The target is a YdhG-like domain-containing protein.

Target sequence: MASSKAKTVDEYLAELPEERRAVMSAVRQLVNRHLPAGYVETMNWGMVCWEIPLSRYPNTYNKQPLSYVALAAQKQYYALYLTTCHENSAQDVVLRNAYADAGKRLDMGKSCLRFKSLDDLLPDVIGGVIASTPVDAYIAHYEASRARK

Starting minibinder sequence: EESKKYSIEAIEYSIVMENLLDYLNDDFNDKDYDVDLDENKDFDLYEKMQGKSAAELSPKEAIELVENFIDKLATEEDKKKWQKVLDKLKKKQ

Here is the predicted structure of the unmutated complex.
Amino acid sequence: MASSKAKTVDEYLAELPEERRAVMSAVRQLVNRHLPAGYVETMNWGMVCWEIPLSRYPNTYNKQPLSYVALAAQKQYYALYLTTCHENSAQDVVLRNAYADAGKRLDMGKSCLRFKSLDDLLPDVIGGVIASTPVDAYIAHYEASRARK
Amino acid sequence: EESKKYSIEAIEYSIVMENLLDYLNDDFNDKDYDVDLDENKDFDLYEKMQGKSAAELSPKEAIELVENFIDKLATEEDKKKWQKVLDKLKKKQ
Repeated sequence: MASSKAKTVDEYLAELPEERRAVMSAVRQLVNRHLPAGYVETMNWGMVCWEIPLSRYPNTYNKQPLSYVALAAQKQYYALYLTTCHENSAQDVVLRNAYADAGKRLDMGKSCLRFKSLDDLLPDVIGGVIASTPVDAYIAHYEASRARK
Repeated sequence: EESKKYSIEAIEYSIVMENLLDYLNDDFNDKDYDVDLDENKDFDLYEKMQGKSAAELSPKEAIELVENFIDKLATEEDKKKWQKVLDKLKKKQ
């Protein structure tokens, strides 16, 4: 199911067939293992989100918590959204170089890492990307981005 | 050093739109998504979603988002493909 009405991550994962649930659970654990303090796991936008709660930072353009990582089981692939992996960021370069060195094909859109199985992933480098931006640094980056507009 | 190509808002919008388009089109895949979503106009439509999943959108909301998406597509082939999806949504009105 690409989009869900589930209100908890456990509910969302329970909706999936066993094979897809195992993949999504493994990636959920990878994110939580490396996630800096202050990000909160929740359901938002019909997918798993790790975000800065409004109680910590309410000044967002869309009145929703500021999203850092998201994970969805789309119909034909899984999507891990790594917001810091925008074009030519340090994280984007590290990720692309690691995939090239491993001889793996990287299916990366605008901050969306698409994969069909756990074998498509490099958990160590992905974990490093997730660990790379503490909450305060992410807020500062967001505010700098808004100031340019 | 320079962050002018980086917009969290545009990244969040692309996340929401990819999820919506996948929900609406059984044949959607990673190759069908080729649009630049850094335009400010898209943020107004995105704000209306208020954190909703694609399954929670009204037909009117979904139609408006898909119309705006179609306007951003680069090729007539892609526009025709998604117009069929839009036409199905409008028939449910």

All structures and binding outcomes here are computed predictions, and none is measured in an experiment.

Q: Does the binder mutant E2K retain less predicted affinity than the baseline, meaning the best design so far?

A: No, it retains about the same, so the starting design remains the baseline. Neither glutamate nor lysine makes a lasting target contact from this loop position, which may be why reversing the charge matters so little.

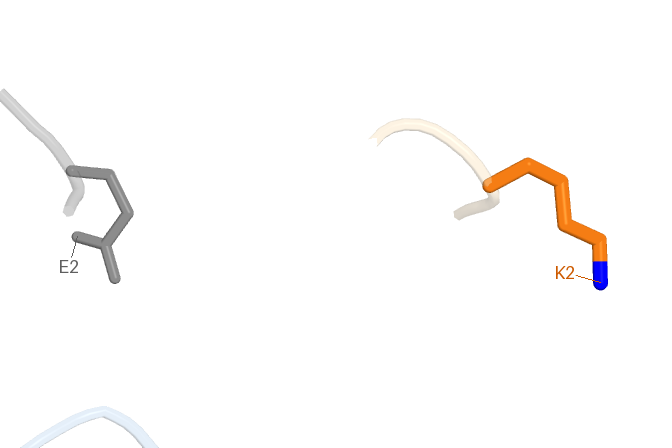
E2K is shown with the old binder overlaid on the new pose, the old side chain gray and the new one orange; target residues, blue in close-ups, are too distant to appear. The close-ups each come from a single predicted structure, whose polar contacts are dashed; the text counts only contacts that most of the models share.

Q: How does N68S affect the computed favourability of binding?

A: It goes down, and the edit is dropped. N68, in the binder's second helix, has no persistent target contact, yet with the shorter serine the binder's placement becomes uncertain. The contacts do not explain this.

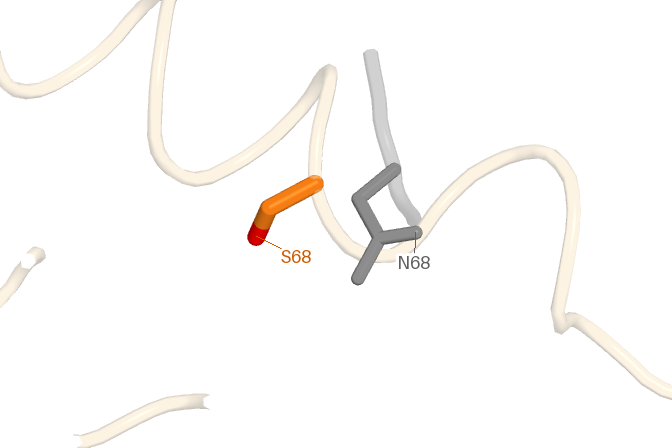
N68S is overlaid on the baseline pose, with no target residue near enough to draw.

Q: A colleague thinks D22N is predicted to bind more poorly than the baseline. Is that true?

A: No, modelled binding is comparable, and the baseline stands. D22, in the binder's first helix, rests against target A2, Q74 and K75 and shares backbone-mediated hydrogen bonds with K75. Asparagine, similar in size but neutral, stays against Q74 and hydrogen-bonds to target Y77. Binder N19 switches a hydrogen bond from target S3 to Q74, and binder E56 leaves target K5. Gains and losses appear to cancel.

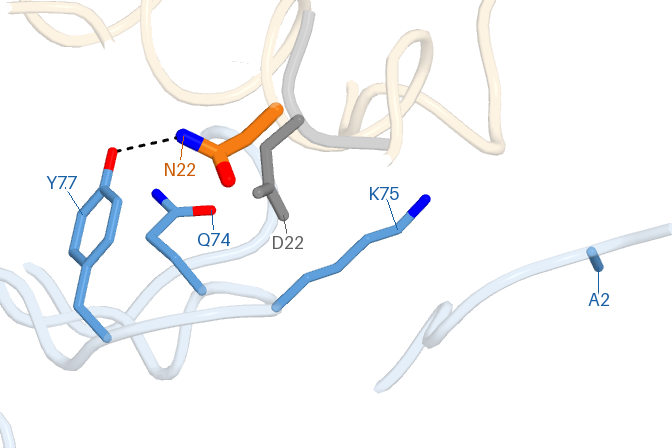
D22N is shown with target A2, Q74, K75 and Y77.

Q: How is predicted binding affected by D22P?

A: Very negatively. The mutant has no dependable bound arrangement to compare with the aspartate's fit against target A2, Q74 and K75. Since asparagine is tolerated, lost charge is an unlikely cause. Proline lacks a backbone NH and probably distorts this part of the helix.

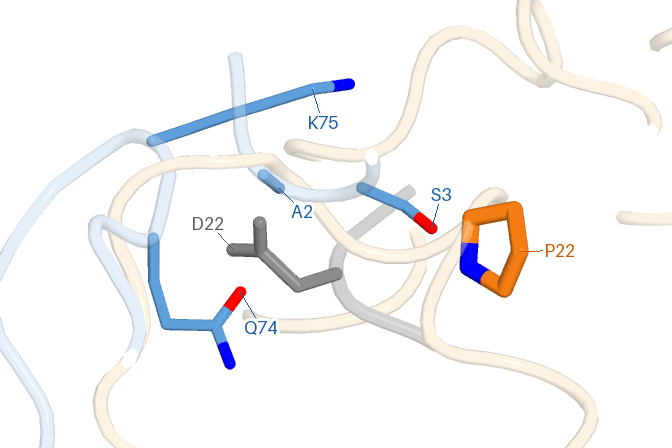
D22P is overlaid on the baseline pose beside target A2, S3, Q74 and K75.

Q: Is any binding benefit expected from I8K together with D22H?

A: None, the pair is a large predicted liability and leaves the docking unresolved. Both edits lie in the binder's first helix. Lysine puts a charge where I8 nestles among target Y138, H141 and Y142, while histidine adds bulk where D22 meets target A2, Q74 and K75. Either or both could be responsible.

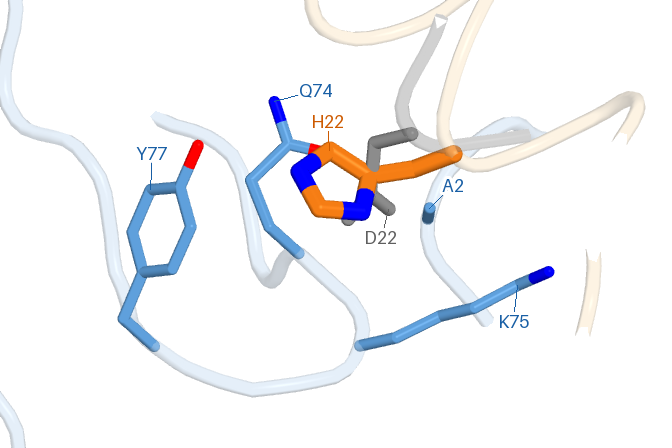
D22H is overlaid on the baseline pose beside target A2, Q74, K75 and Y77.

Q: Imagine a binder that differs from the baseline only by N19V. How would its modelled affinity compare?

A: It would be far lower, with an uncertain binding mode. From the binder's first helix, N19 hydrogen-bonds to target S3 and the backbone of W45, and lies against target M47. Valine's branched, nonpolar side chain cannot form those bonds, which plausibly accounts for the loss.

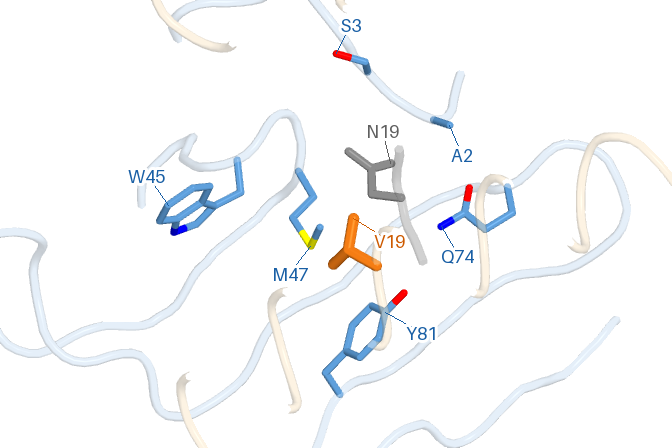
N19V is shown with target A2, S3, W45, M47, Q74 and Y81.

Q: Does the mutant carrying F43D and Q50T retain less predicted affinity than the baseline?

A: Yes, much less, and it cannot be placed reliably. Both are binder loop positions: F43 has no regular target contact, and Q50 only grazes target W45 and Q64. Such sparse contacts explain little. The loop's own shape may suffer, but neither edit can be singled out.

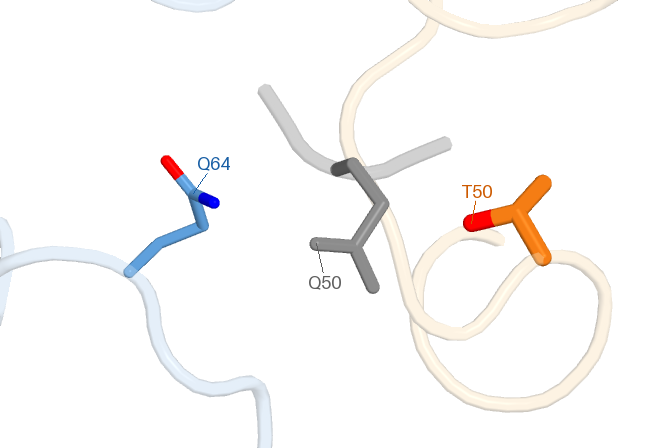
Q50T is overlaid on the baseline pose beside target Q64.

Q: How does Q50S affect the computed favourability of binding?

A: It goes down sharply, and the complex is poorly defined. Changing binder Q50 is thus enough to do harm, despite its faint contact with target W45 and Q64. Serine and threonine are both shorter than glutamine, so reach may matter, perhaps in positioning binder G51 for its backbone hydrogen bond with target W45. The effect of F43D alone remains unknown.

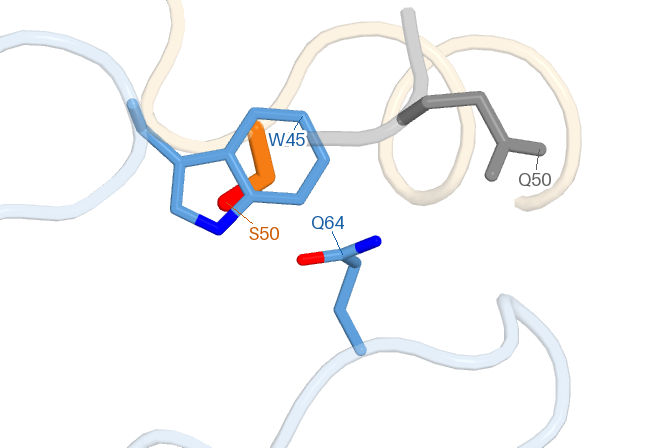
Q50S is overlaid on the baseline pose beside target W45 and Q64.

Q: Is it true, as a colleague suspects, that I8S is predicted to weaken binding?

A: Yes, greatly, and no clear binding mode emerges. Binder I8 offers a hydrophobic surface to the rings of target Y138, H141 and Y142. Small, polar serine probably cannot cover that patch. A need for a nonpolar side chain would also fit the mutant containing I8K.

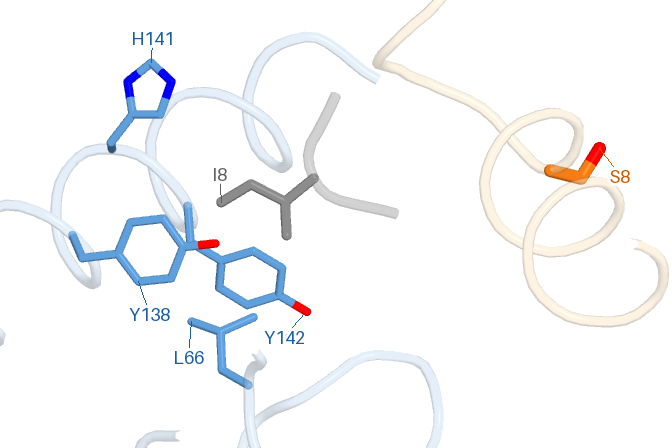
I8S is overlaid on the baseline pose beside target L66, Y138, H141 and Y142.

Q: How is modelled binding affected by N19Y?

A: Negatively, by a wide margin, with the binder's position in doubt. Tyrosine can hydrogen-bond, but its ring is probably too large for the space asparagine occupies among target S3, W45 and M47. Taken with N19V, this suggests that the site favors a side chain both compact and polar.

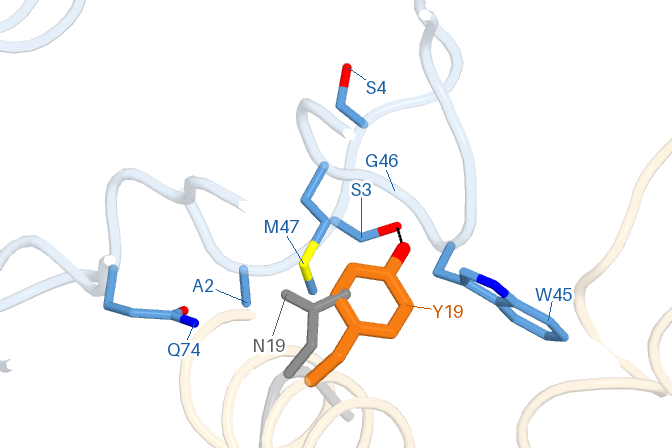
N19Y is shown with target A2, S3, S4, W45, G46, M47 and Q74.

Q: Is there any binding benefit from E2K together with E9P?

A: Yes, a predicted benefit, and both edits enter the baseline. Binder position 2 still has no lasting target contact. At position 9, early in the first helix, proline keeps glutamate's contact with target Y61 and Y142 but gives up the salt bridge to K149 and the backbone hydrogen bond to Y61. Binder N19 also loses its bond to the backbone of target W45.

E2K alone is neutral, so E9P is the likelier contributor, though the two may cooperate. The contacts do not explain the gain. Proline often suits the start of a helix and may steady this one while presenting a nonpolar ring to the target's tyrosines.

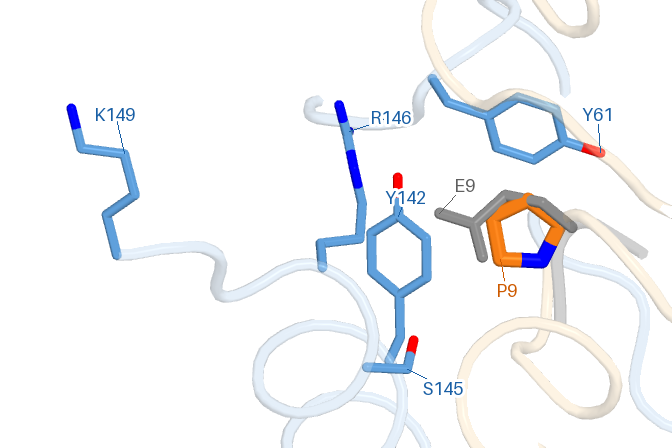
E9P is shown with target Y61, Y142, S145, R146 and K149.

Q: Suppose this new baseline is changed only by I11Q. How would its predicted affinity compare?

A: It would be lower, so isoleucine stays. I11, in the binder's first helix, leans on target T83 and H86. Glutamine keeps T83 and hydrogen-bonds to its backbone and to target S111, but loses H86. Binder I8, P9 and N19 gain hydrogen bonds, while binder Y6 parts from target E87. The added polar bonds apparently do not repay the lost contacts, perhaps because polar groups must shed water to form them.

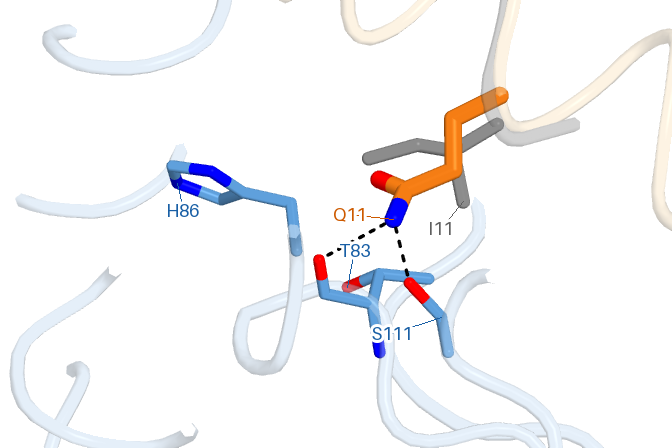
I11Q is shown with target T83, H86 and S111.

Q: Does D27Q leave the binder with less computed affinity than the baseline?

A: Yes, far less, and the bound geometry becomes unreliable. D27 is a binder loop residue with no consistent target partner, so the contacts offer no explanation. Aspartate often stabilizes turns, and it might do so here.

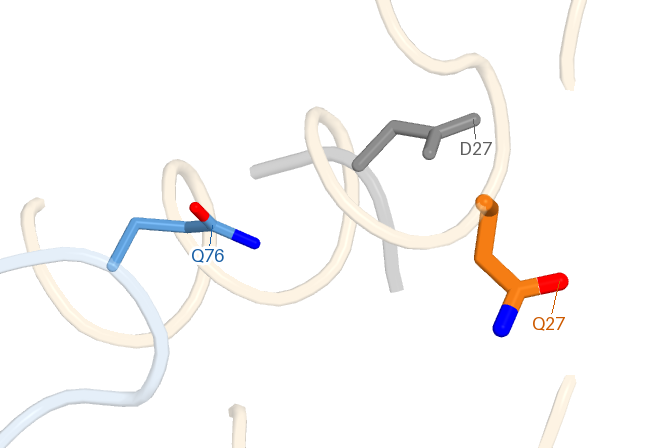
D27Q is shown with target Q76.

Q: With K2 and P9 now in the binder, how does N19Y affect the predicted favourability of binding?

A: It again goes down steeply, leaving no trustworthy placement. In this baseline, binder N19 hydrogen-bonds to target S3 and the backbone of A2 while touching M47. Its partners have shifted somewhat, but the site still seems too tight for tyrosine.

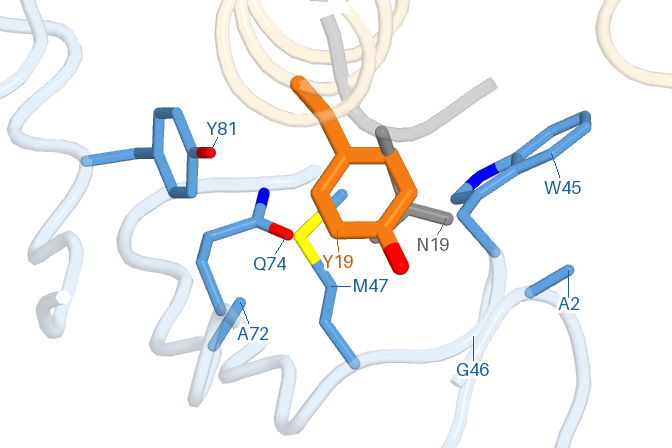
N19Y is shown with target A2, W45, G46, M47, A72, Q74 and Y81.

Q: A colleague expects Y33D to bind more poorly than the baseline. Does the prediction agree?

A: Yes, predicted binding is much poorer and the docking is ambiguous. Binder Y33, in a loop, hydrogen-bonds to target K110 through its backbone, which aspartate could also do. That contact alone cannot explain the loss, though the aromatic ring may help hold the loop in place.

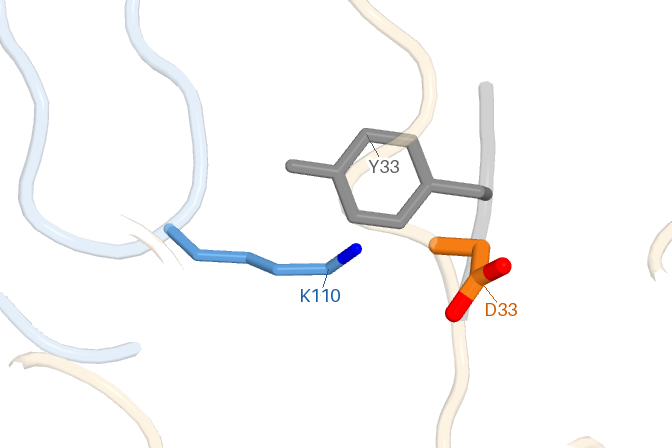
Y33D is overlaid on the baseline pose beside target K110.

Q: How is predicted binding affected by Y46D?

A: Very positively, and the edit joins the baseline. Y46, in a binder loop, lies against target W45, Y61 and N62, whereas aspartate merely brushes N62. Elsewhere, binder K4 meets target K149, binder E12 gains a hydrogen bond to target S67, and binder N19 regains its bond to the backbone of target W45. In exchange, binder P9 leaves target Y142, binder N19 loses its bond to target S3, and binder D26 loses its salt bridge to target K75.

These trades do not readily explain so large a gain. Replacing a bulky ring with a small, water-friendly group may let the loop and helix settle more comfortably.

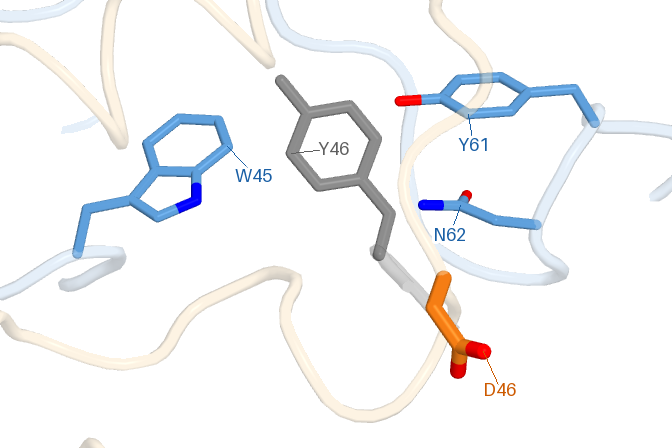
Y46D is shown with target W45, Y61 and N62.

Q: Does D30P bring any binding benefit?

A: Yes, a benefit is predicted, and the edit is kept. D30, in a binder loop, touches and hydrogen-bonds to target Y77. Proline forgoes that bond and sits against both Y77 and target R114. Binder E18 moves its hydrogen bond from target Y81 to Y77, and binder I11 and S14 gain contact with target H86 and K110, respectively. The contacts just acquired by binder K4 and E12 lapse. Proline may help by stiffening the loop in a shape that fits this surface.

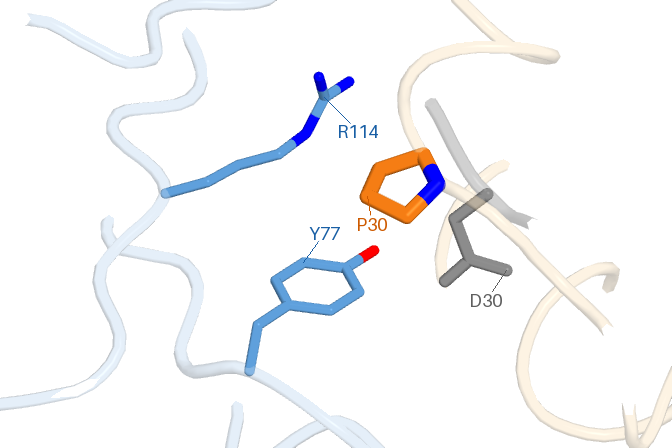
D30P is shown with target Y77 and R114.

The best design overall carries E2K, E9P, D30P and Y46D. It is predicted to bind far better than the start, with a confidently modelled interface.

Final sequence: EKSKKYSIPAIEYSIVMENLLDYLNDDFNPKDYDVDLDENKDFDLDEKMQGKSAAELSPKEAIELVENFIDKLATEEDKKKWQKVLDKLKKKQ

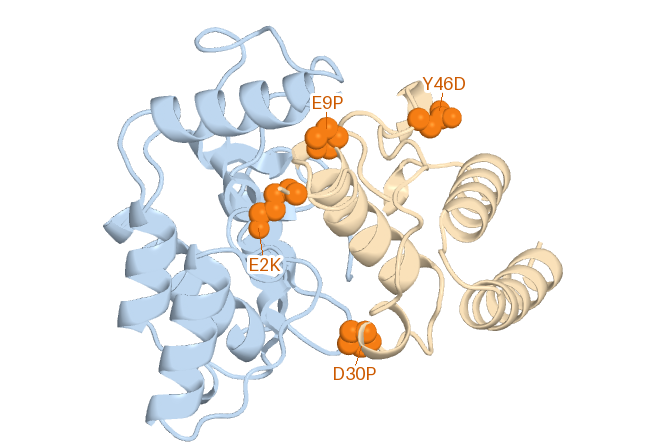
The whole final complex is shown with the target pale blue, the binder pale orange and the side chains that differ from the start as orange spheres.

For this target, the predictions favor a first helix that combines nonpolar contact with well-placed polar groups. Binder I8 covers target Y138, H141 and Y142, and binder I11 covers target T83 and H86; the polar replacements tried at both fare worse. Binder position 19 favors compact, hydrogen-bonding asparagine over valine or tyrosine, and position 22 accepts aspartate or asparagine. Though untested by edits, binder I15 and V16 supply hydrophobic contact with target M47, Y81 and W45, while binder E12 hydrogen-bonds to target Y61 and binder E18 pairs with target R114.

Around that core, the predictions favor proline at binder position 9, tested only alongside K2, proline at loop position 30, and aspartate over tyrosine at 46. They also favor keeping binder Q50, which in the final design reaches target W45, N62 and Q64. They argue against proline at helical position 22, and against assuming that binder D27, Y33 or N68 is free to change just because its side chain shows little contact with the target.